# Side-chain changes in a minibinder for a DNA gyrase inhibitor

## The starting design

The starting design is a helical minibinder of 80 residues, modelled against a DNA gyrase inhibitor from Rhodobacterales. All structures and binding effects here are inferred by computation, and none is measured.

Target sequence: MAMFPVHIRETSPRRLAALRHTGSFEEIGATFGQICQILEERSLLSQAGCMIGVYWDNPLLAPPGALHSHAGIDLPEAMEIAPPLEELRLSGGRHAVLQYTGPYSGLARAYRYFFSQWLPEAREIQAEGPLIEIYRNAAMETPSDQLVTEICVPLL

Starting binder sequence: MREERLQEFIEELGEKDPEAARLVKEIVEEKRRKTGGDEERYRKDVRFHVSVIALMFYFEGDEEKLREFLRSLLAELEGR

Co-folded model of the target and the binder:
Amino acid sequence: MAMFPVHIRETSPRRLAALRHTGSFEEIGATFGQICQILEERSLLSQAGCMIGVYWDNPLLAPPGALHSHAGIDLPEAMEIAPPLEELRLSGGRHAVLQYTGPYSGLARAYRYFFSQWLPEAREIQAEGPLIEIYRNAAMETPSDQLVTEICVPLL
Amino acid sequence: MREERLQEFIEELGEKDPEAARLVKEIVEEKRRKTGGDEERYRKDVRFHVSVIALMFYFEGDEEKLREFLRSLLAELEGR
């Protein structure tokens, strides 16, 4: 039995309002906090969609403090994205999508399973492009053991 | 309504960080006042707040960074 479900999908392009995050994977919450404050100041919080982590380095290979990433959130296409927020467009394409259900503290197990077991066994090759984490539901509505996070890894 | 779940989250947070839980309660109260009865806006805004707080709380456990965020957010809501 696979530890986590993984499906290969053609993902859609996304437009994000984003800030750069340099630091450990686990510290990205503080960068989402900075986005939260900016959106609060601009009265745009009610327009925010999914929170999305965008990782430009392989989390298993890069030193923890050297990861380059963005914290991003969906905003409606009509909404202006102004500095210090950056507009980040993700092209989409063929991805392995791992569905992790559980508390965020357990995400490391999902990454280990994907890179150590699923990817070699599926005989797939990771493509260039960012690794994407999509937080599908919210803690306000969902107990921590039922939180859904999608990990999307580009494939050739 | 998800008020019961919000209260459970605040209690869980308070078991490890009572000051953070107190700040979250103040943020929620101030946000309700500031949205002036607009329940949809209140719920969407608090939903986003709690999502960020949960990431910070469940991922890293750096209590000072979480409290710094909460103090800044509360000050913004209070108009400072």

Helix 3 of the binder forms most of the interface, laying Phe48, Val52 and Leu55 across a hydrophobic surface around target Met51. Helix 1 reaches the loop bearing target Met140 and Glu141, while helix 4 runs beside target Cys36, Gln37 and Glu40. Each candidate is built on the current lead, initially this design, and compared with it.

## L77T

When L77T is applied, contact with the target should weaken sharply. Binder Leu77, in helix 4, rests against target Glu40, and the variant has no reliable bound structure. The shorter, more polar threonine may lose that packing, and it also suits helices less well.

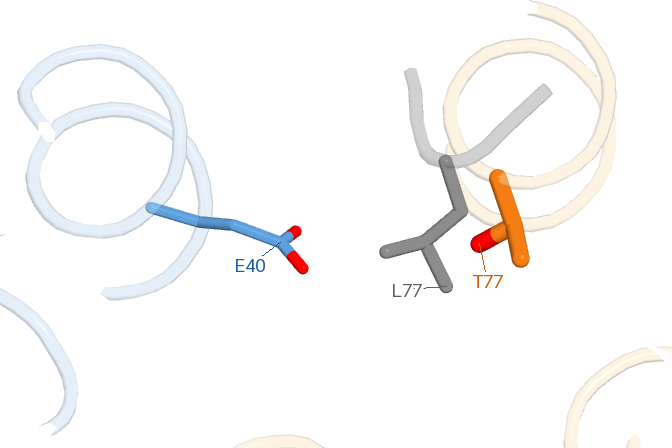
L77T beside target Glu40, with the old side chain gray, the new one orange and target residues blue. The close-ups each come from a single predicted structure, whose polar contacts are dashed; only those that persist from model to model count as bonds in the text.

## F48I+V52D+E76Y

The F48I+V52D+E76Y variant seems, as modelled, to bind far less strongly than the current lead. Binder Phe48 and Val52 both cover target Met51, and binder Glu76 lies against target Glu41. The variant cannot be placed with confidence. Burying aspartate is a plausible cost, though the changes cannot be separated.

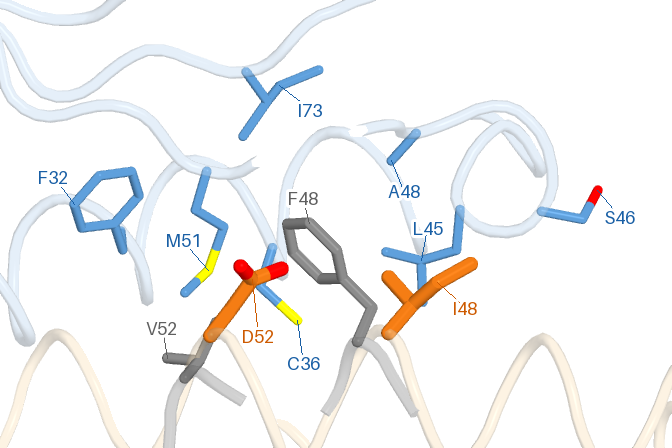
F48I and V52D overlaid on the earlier pose, near target Phe32, Cys36, Leu45 and Met51.

## K31E+F59H+E60S

The predicted effect of K31E+F59H+E60S on binding is strongly unfavorable. In the lead, binder Lys31 of helix 2 forms a salt bridge with target Glu40, binder Phe59 meets target Glu26, Tyr104 and Leu107, and binder Glu60 has no steady partner. No dependable pose emerges. Reversing the charge opposite target Glu40 is one possible cause.

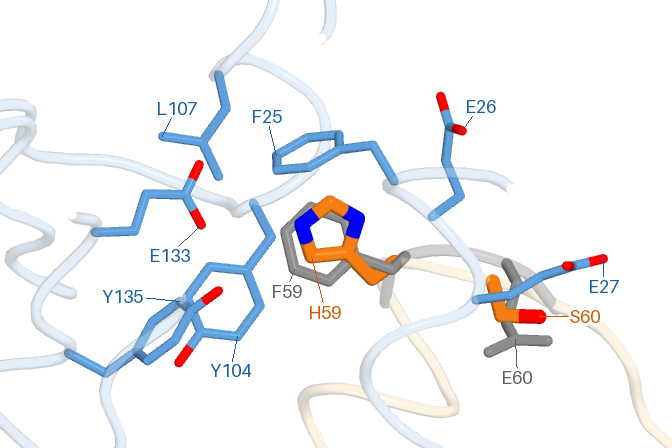
F59H and E60S near target Glu26, Glu27, Tyr104 and Leu107.

## M56S

M56S is likely a major setback for predicted binding. Binder Met56 reaches from helix 3 over target Gly29 and Ala30, small residues that leave room for a long side chain. Serine probably cannot span that gap, and the variant's placement is uncertain.

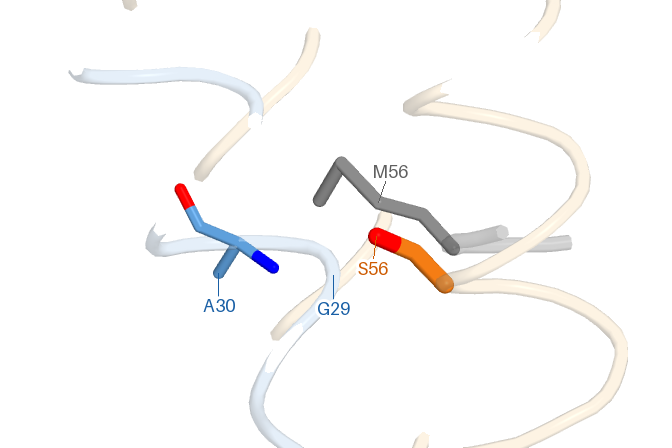
M56S opposite target Gly29 and Ala30.

## F48H

For the F48H variant, computed binding strength shrinks greatly. Binder Phe48 nestles among target Cys36, Leu45, Ala48, Met51 and Ile73. Histidine keeps a ring but yields no convincing complex, perhaps because its polar nitrogens find no partners in this greasy pocket.

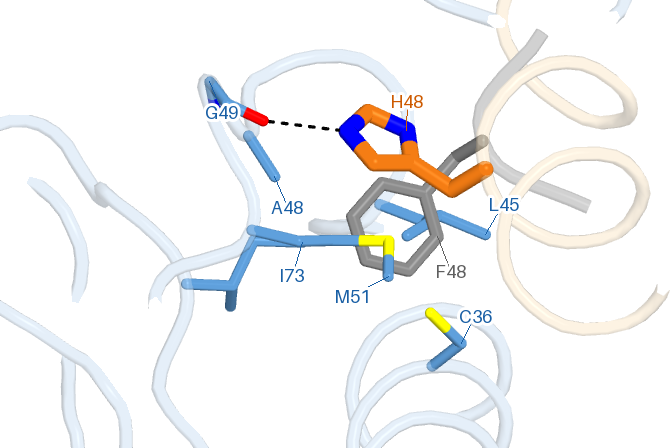
F48H among target Cys36, Leu45, Ala48, Met51 and Ile73.

## L6F+D45S+S51E

For L6F+D45S+S51E, the binding prediction is a large loss relative to the current lead. Binder Leu6 grazes target Met140, binder Asp45 hydrogen-bonds to the backbone of target Ser46, and binder Ser51 sits against target Met51. The new contacts are unresolved. Either a lost hydrogen bond or a charge beside methionine could contribute.

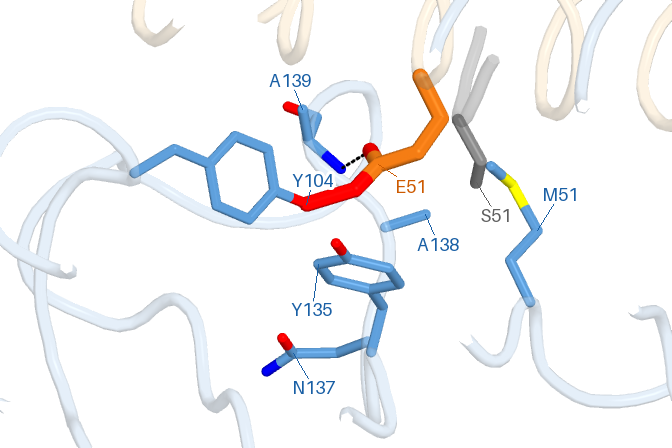
S51E near target Met51, Tyr104 and Tyr135.

## F69T

With F69T applied, the hold on the target should loosen greatly. The ring of binder Phe69, in helix 4, lies along target Gly33, Cys36 and Gln37. Threonine gives no trustworthy pose and is probably too small to cover this stretch of helix.

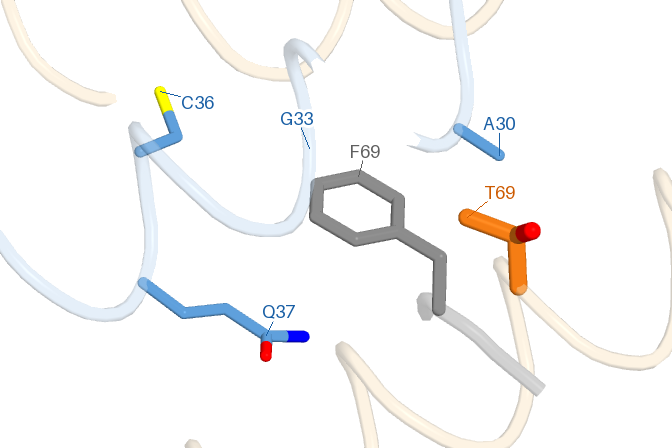
F69T facing target Gly33, Cys36 and Gln37.

## K44I+D45F+A54S

The K44I+D45F+A54S variant is predicted to bind much less strongly than the current lead. Binder Lys44 and Asp45 both engage target Ser46, while binder Ala54 only brushes target Tyr104 and Ala139. No clear docking results. Phenylalanine cannot supply aspartate's hydrogen bond, which may be part of the cause.

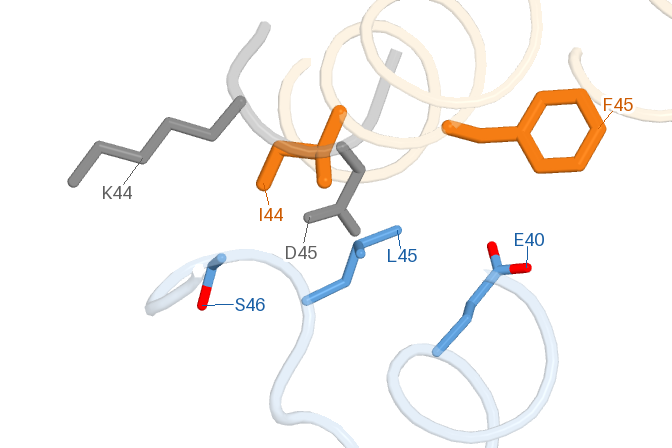
D45F and K44I near target Glu40, Leu45 and Ser46.

## F69Y

The computed effect of F69Y is highly unfavorable. Binder Tyr69 keeps target Gly33 but gives up Cys36 and Gln37. Binder Leu73 and Glu76 lose their packing and binder Asp45 its hydrogen bond, although binder Leu6 settles onto target Met140. The added hydroxyl seems to displace helix 4, so shape and polarity may matter as well as size.

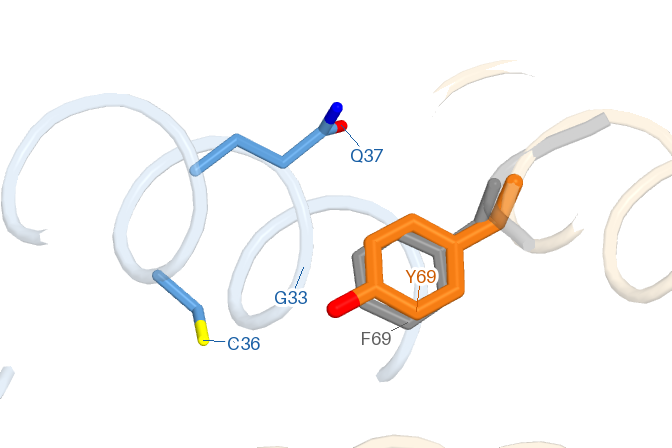
F69Y beside target Gly33, Cys36 and Gln37.

## V46I+R47N+V52D

V46I+R47N+V52D is expected to be a severe setback. Binder Val46 touches target Met140, binder Arg47 pairs with target Glu141, and binder Val52 contacts target Phe32 and Met51. The variant's position is undetermined. Removing a salt bridge and charging a hydrophobic contact are both plausible penalties.

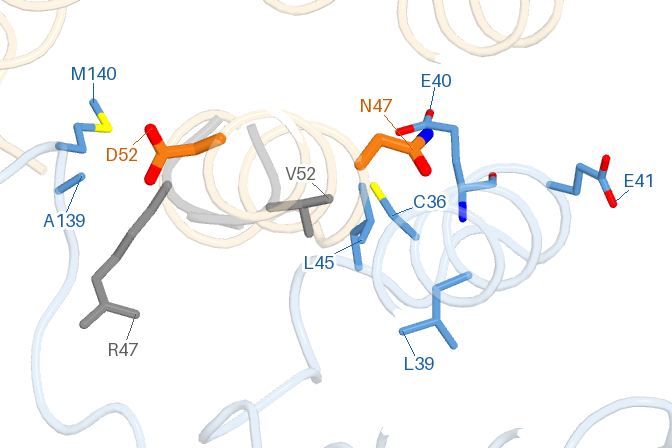
R47N and V52D superimposed on the earlier pose, with target Cys36, Glu40, Leu45 and Met140.

## R47Y

With R47Y, predicted binding strength falls steeply. Binder Arg47 lies along target Ala138 and forms a salt bridge with target Glu141. Tyrosine offers bulk without charge and gives no reliable complex, suggesting that this pairing helps secure helix 3.

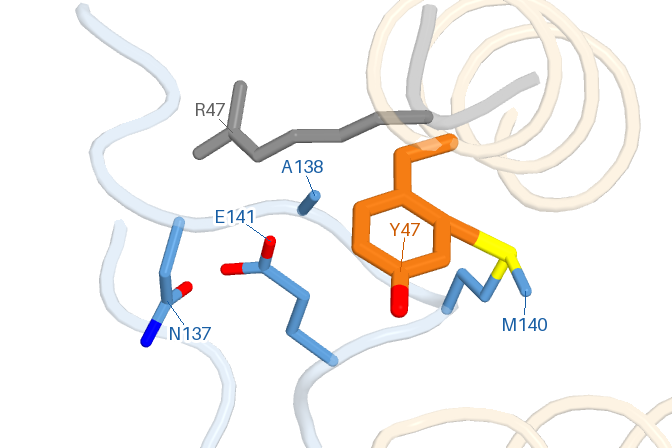
R47Y near target Ala138, Met140 and Glu141.

## L55E

Modelled binding for L55E shows a heavy loss against the current lead. Binder Leu55 sits among target Phe32, Met51, Tyr104 and Tyr135. Glutamate would have to shed water to enter this largely nonpolar site, which may explain why no settled pose appears.

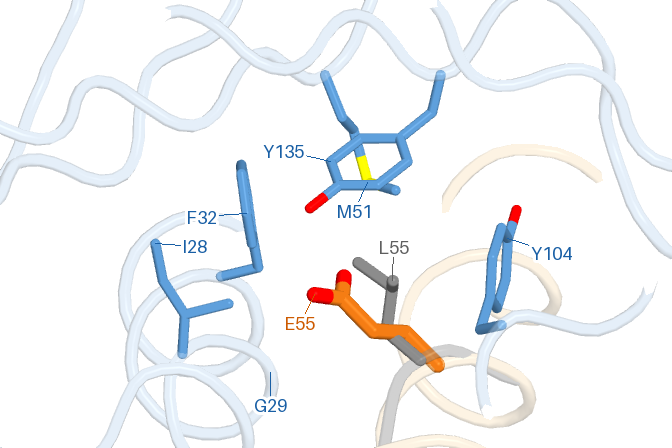
L55E laid onto the earlier pose, among target Phe32, Met51, Tyr104 and Tyr135.

## S51I

When S51I is applied, binding is expected to weaken greatly. Binder Ser51 fits against target Met51, whereas the isoleucine variant has no well-defined placement. Even beside a hydrophobic partner, there may be no room for a larger, branched side chain.

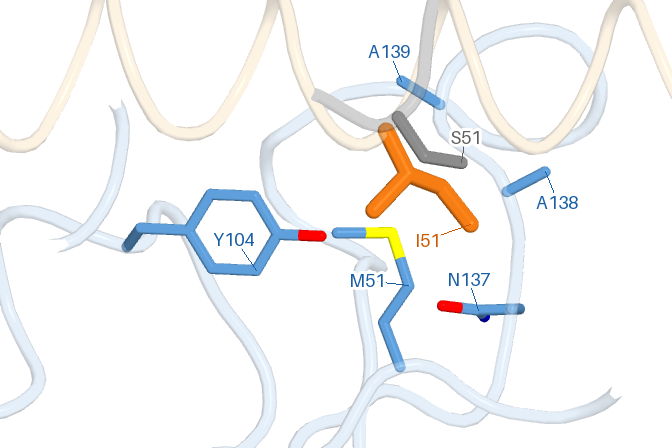
S51I beside target Met51, Tyr104 and Ala139.

## E76R

In the model, the E76R variant appears to bind far more weakly than the current lead. Binder Glu76 rests against target Glu41 despite their like charges, so arginine would seem a natural partner. Yet no credible pose results, and the contacts do not explain why.

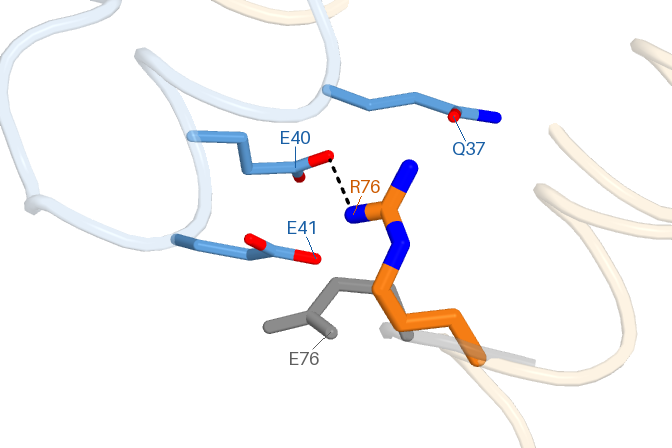
E76R near target Gln37, Glu40 and Glu41.

## R41T+E60Q+L73T

The predicted effect of R41T+E60Q+L73T is unfavorable. Binder Thr41 stays marginal, as arginine is. In the loop, binder Gln60 gains a backbone hydrogen bond with target Glu26 and packing against Glu26 and Glu27, but binder Thr73 loses leucine's contact with target Glu40. Elsewhere, contacts form with target Cys36 and Gln37, while others to target Leu45, Thr142 and Ser144 disappear. The losses apparently outweigh the gains, and the starting design remains the lead.

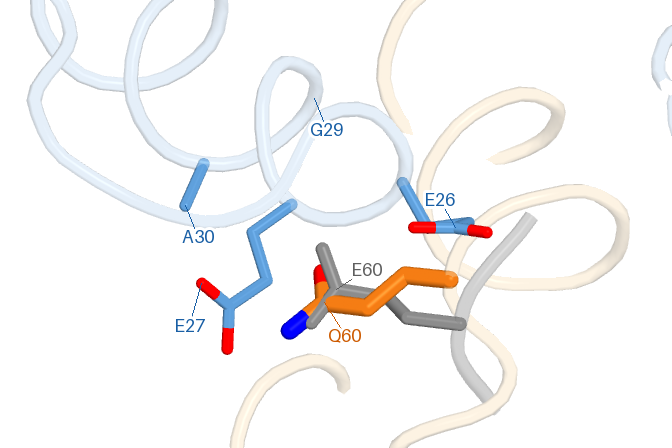
E60Q beside target Glu26 and Glu27.

## R2N+E60S+S72K

R2N+E60S+S72K is likely an improvement in predicted binding, and becomes the current lead. Binder Asn2, in helix 1, keeps contact with target Met140 but forfeits arginine's salt bridge to target Glu141. Binder Ser60 gains a backbone-to-backbone hydrogen bond with target Glu26 and leans on target Glu27. Binder Lys72, like serine, only skims target Gln37, and binder Leu55 now reaches target Gly29.

Removing a negative charge may let the loop approach this acidic patch, as Gln60 also does. However, E60S also appears in a losing candidate and is never isolated, so the credit belongs to the set.

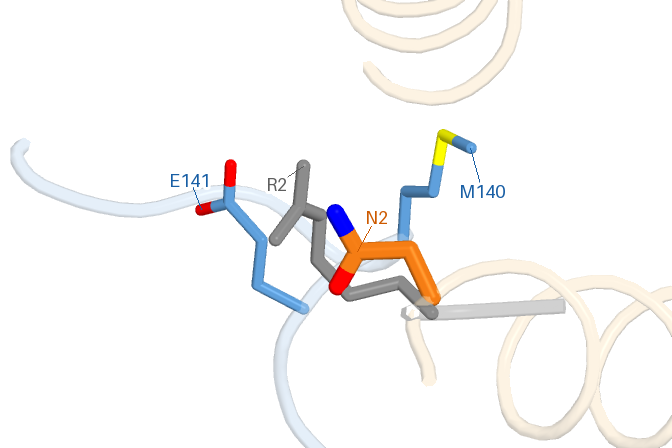
R2N near target Met140 and Glu141.

## L55I

For L55I, computed binding strength drops sharply. Binder Leu55 contacts target Gly29, Phe32, Met51, Tyr104 and Tyr135, and its isomer yields no dependable arrangement. Isoleucine branches closer to the backbone, so the site seems to select for shape as well as hydrophobicity.

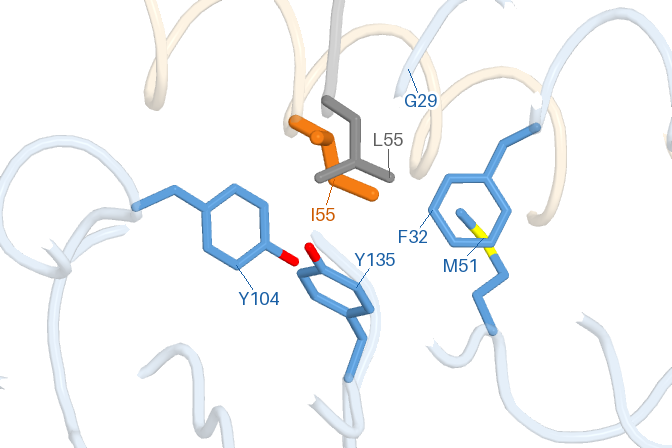
L55I among target Gly29, Phe32, Met51, Tyr104 and Tyr135.

## F59G

The binding prediction for F59G is a gain over the current lead, and the change is carried forward. Binder Phe59, at the end of helix 3, presses on target Phe25, Glu26, Tyr104 and Leu107. Glycine makes only glancing contact with target Glu26, Tyr104 and Ser105. Lost packing does not explain a gain, but glycine may relieve crowding or ease the turn into the loop.

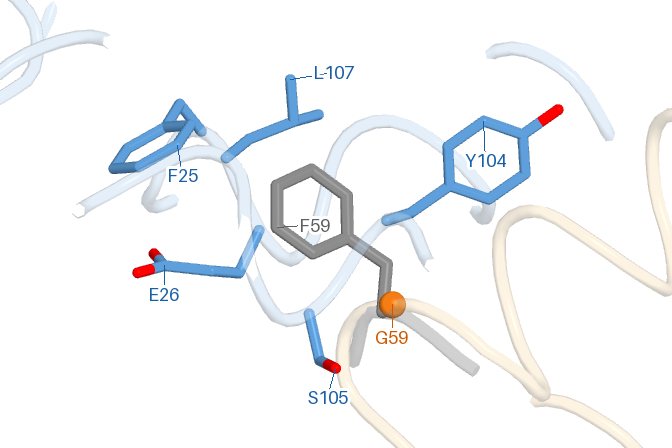
F59G near target Phe25, Glu26, Tyr104, Ser105 and Leu107.

## D45K

Once D45K is applied, contact with the target should weaken severely. Binder Asp45 sits near the like-charged target Glu40, but also touches target Leu45 and hydrogen-bonds to the backbone of target Ser46. The lysine variant has no clear pose. That hydrogen bond may matter more than the repulsion, consistent with the losses in candidates containing D45S and D45F.

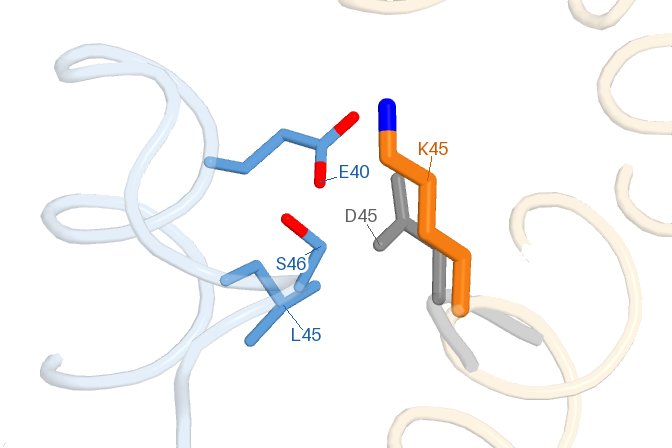
D45K beside target Glu40, Leu45 and Ser46.

## The final design and what the target wants

The best design is R2N+F59G+E60S+S72K, predicted to bind far better than the start.

Final binder sequence: MNEERLQEFIEELGEKDPEAARLVKEIVEEKRRKTGGDEERYRKDVRFHVSVIALMFYGSGDEEKLREFLRKLLAELEGR

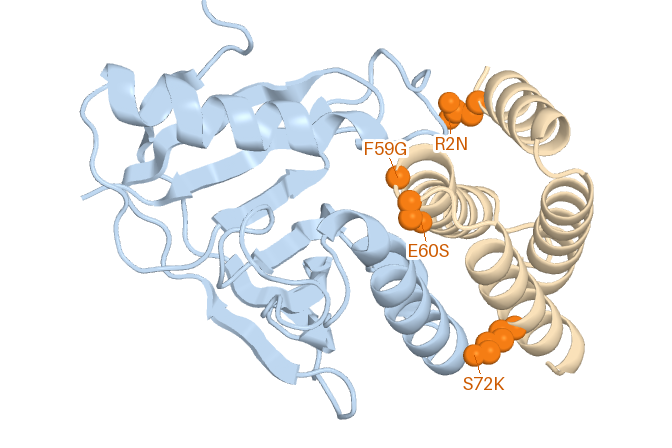
The final complex, with the target pale blue, the binder pale orange and side chains that differ from the start as orange spheres.

The predictions favor a closely fitted hydrophobic core on the binder: Phe48 in the pocket by target Ile73, Leu55 among the target's aromatic rings, and Met56 and Phe69 over target Gly29 and Gly33. They also favor a small residue at binder position 51 and leucine at 77. Binder Val52 and Leu73 probably belong to this packing, though neither is changed alone.

Around the core, the favored design pairs binder Arg47 with target Glu141, binder Lys31 with target Glu40, and binder Asp45 with the backbone of target Ser46. Glycine is preferred to phenylalanine at binder position 59, and an uncharged residue at 60 appears to suit target Glu26 and Glu27.

The predictions disfavor polar or charged replacements in the core, and even small changes of shape such as L55I and F69Y. They also disfavor making binder Asp45 or Glu76 positive merely because a target glutamate lies nearby.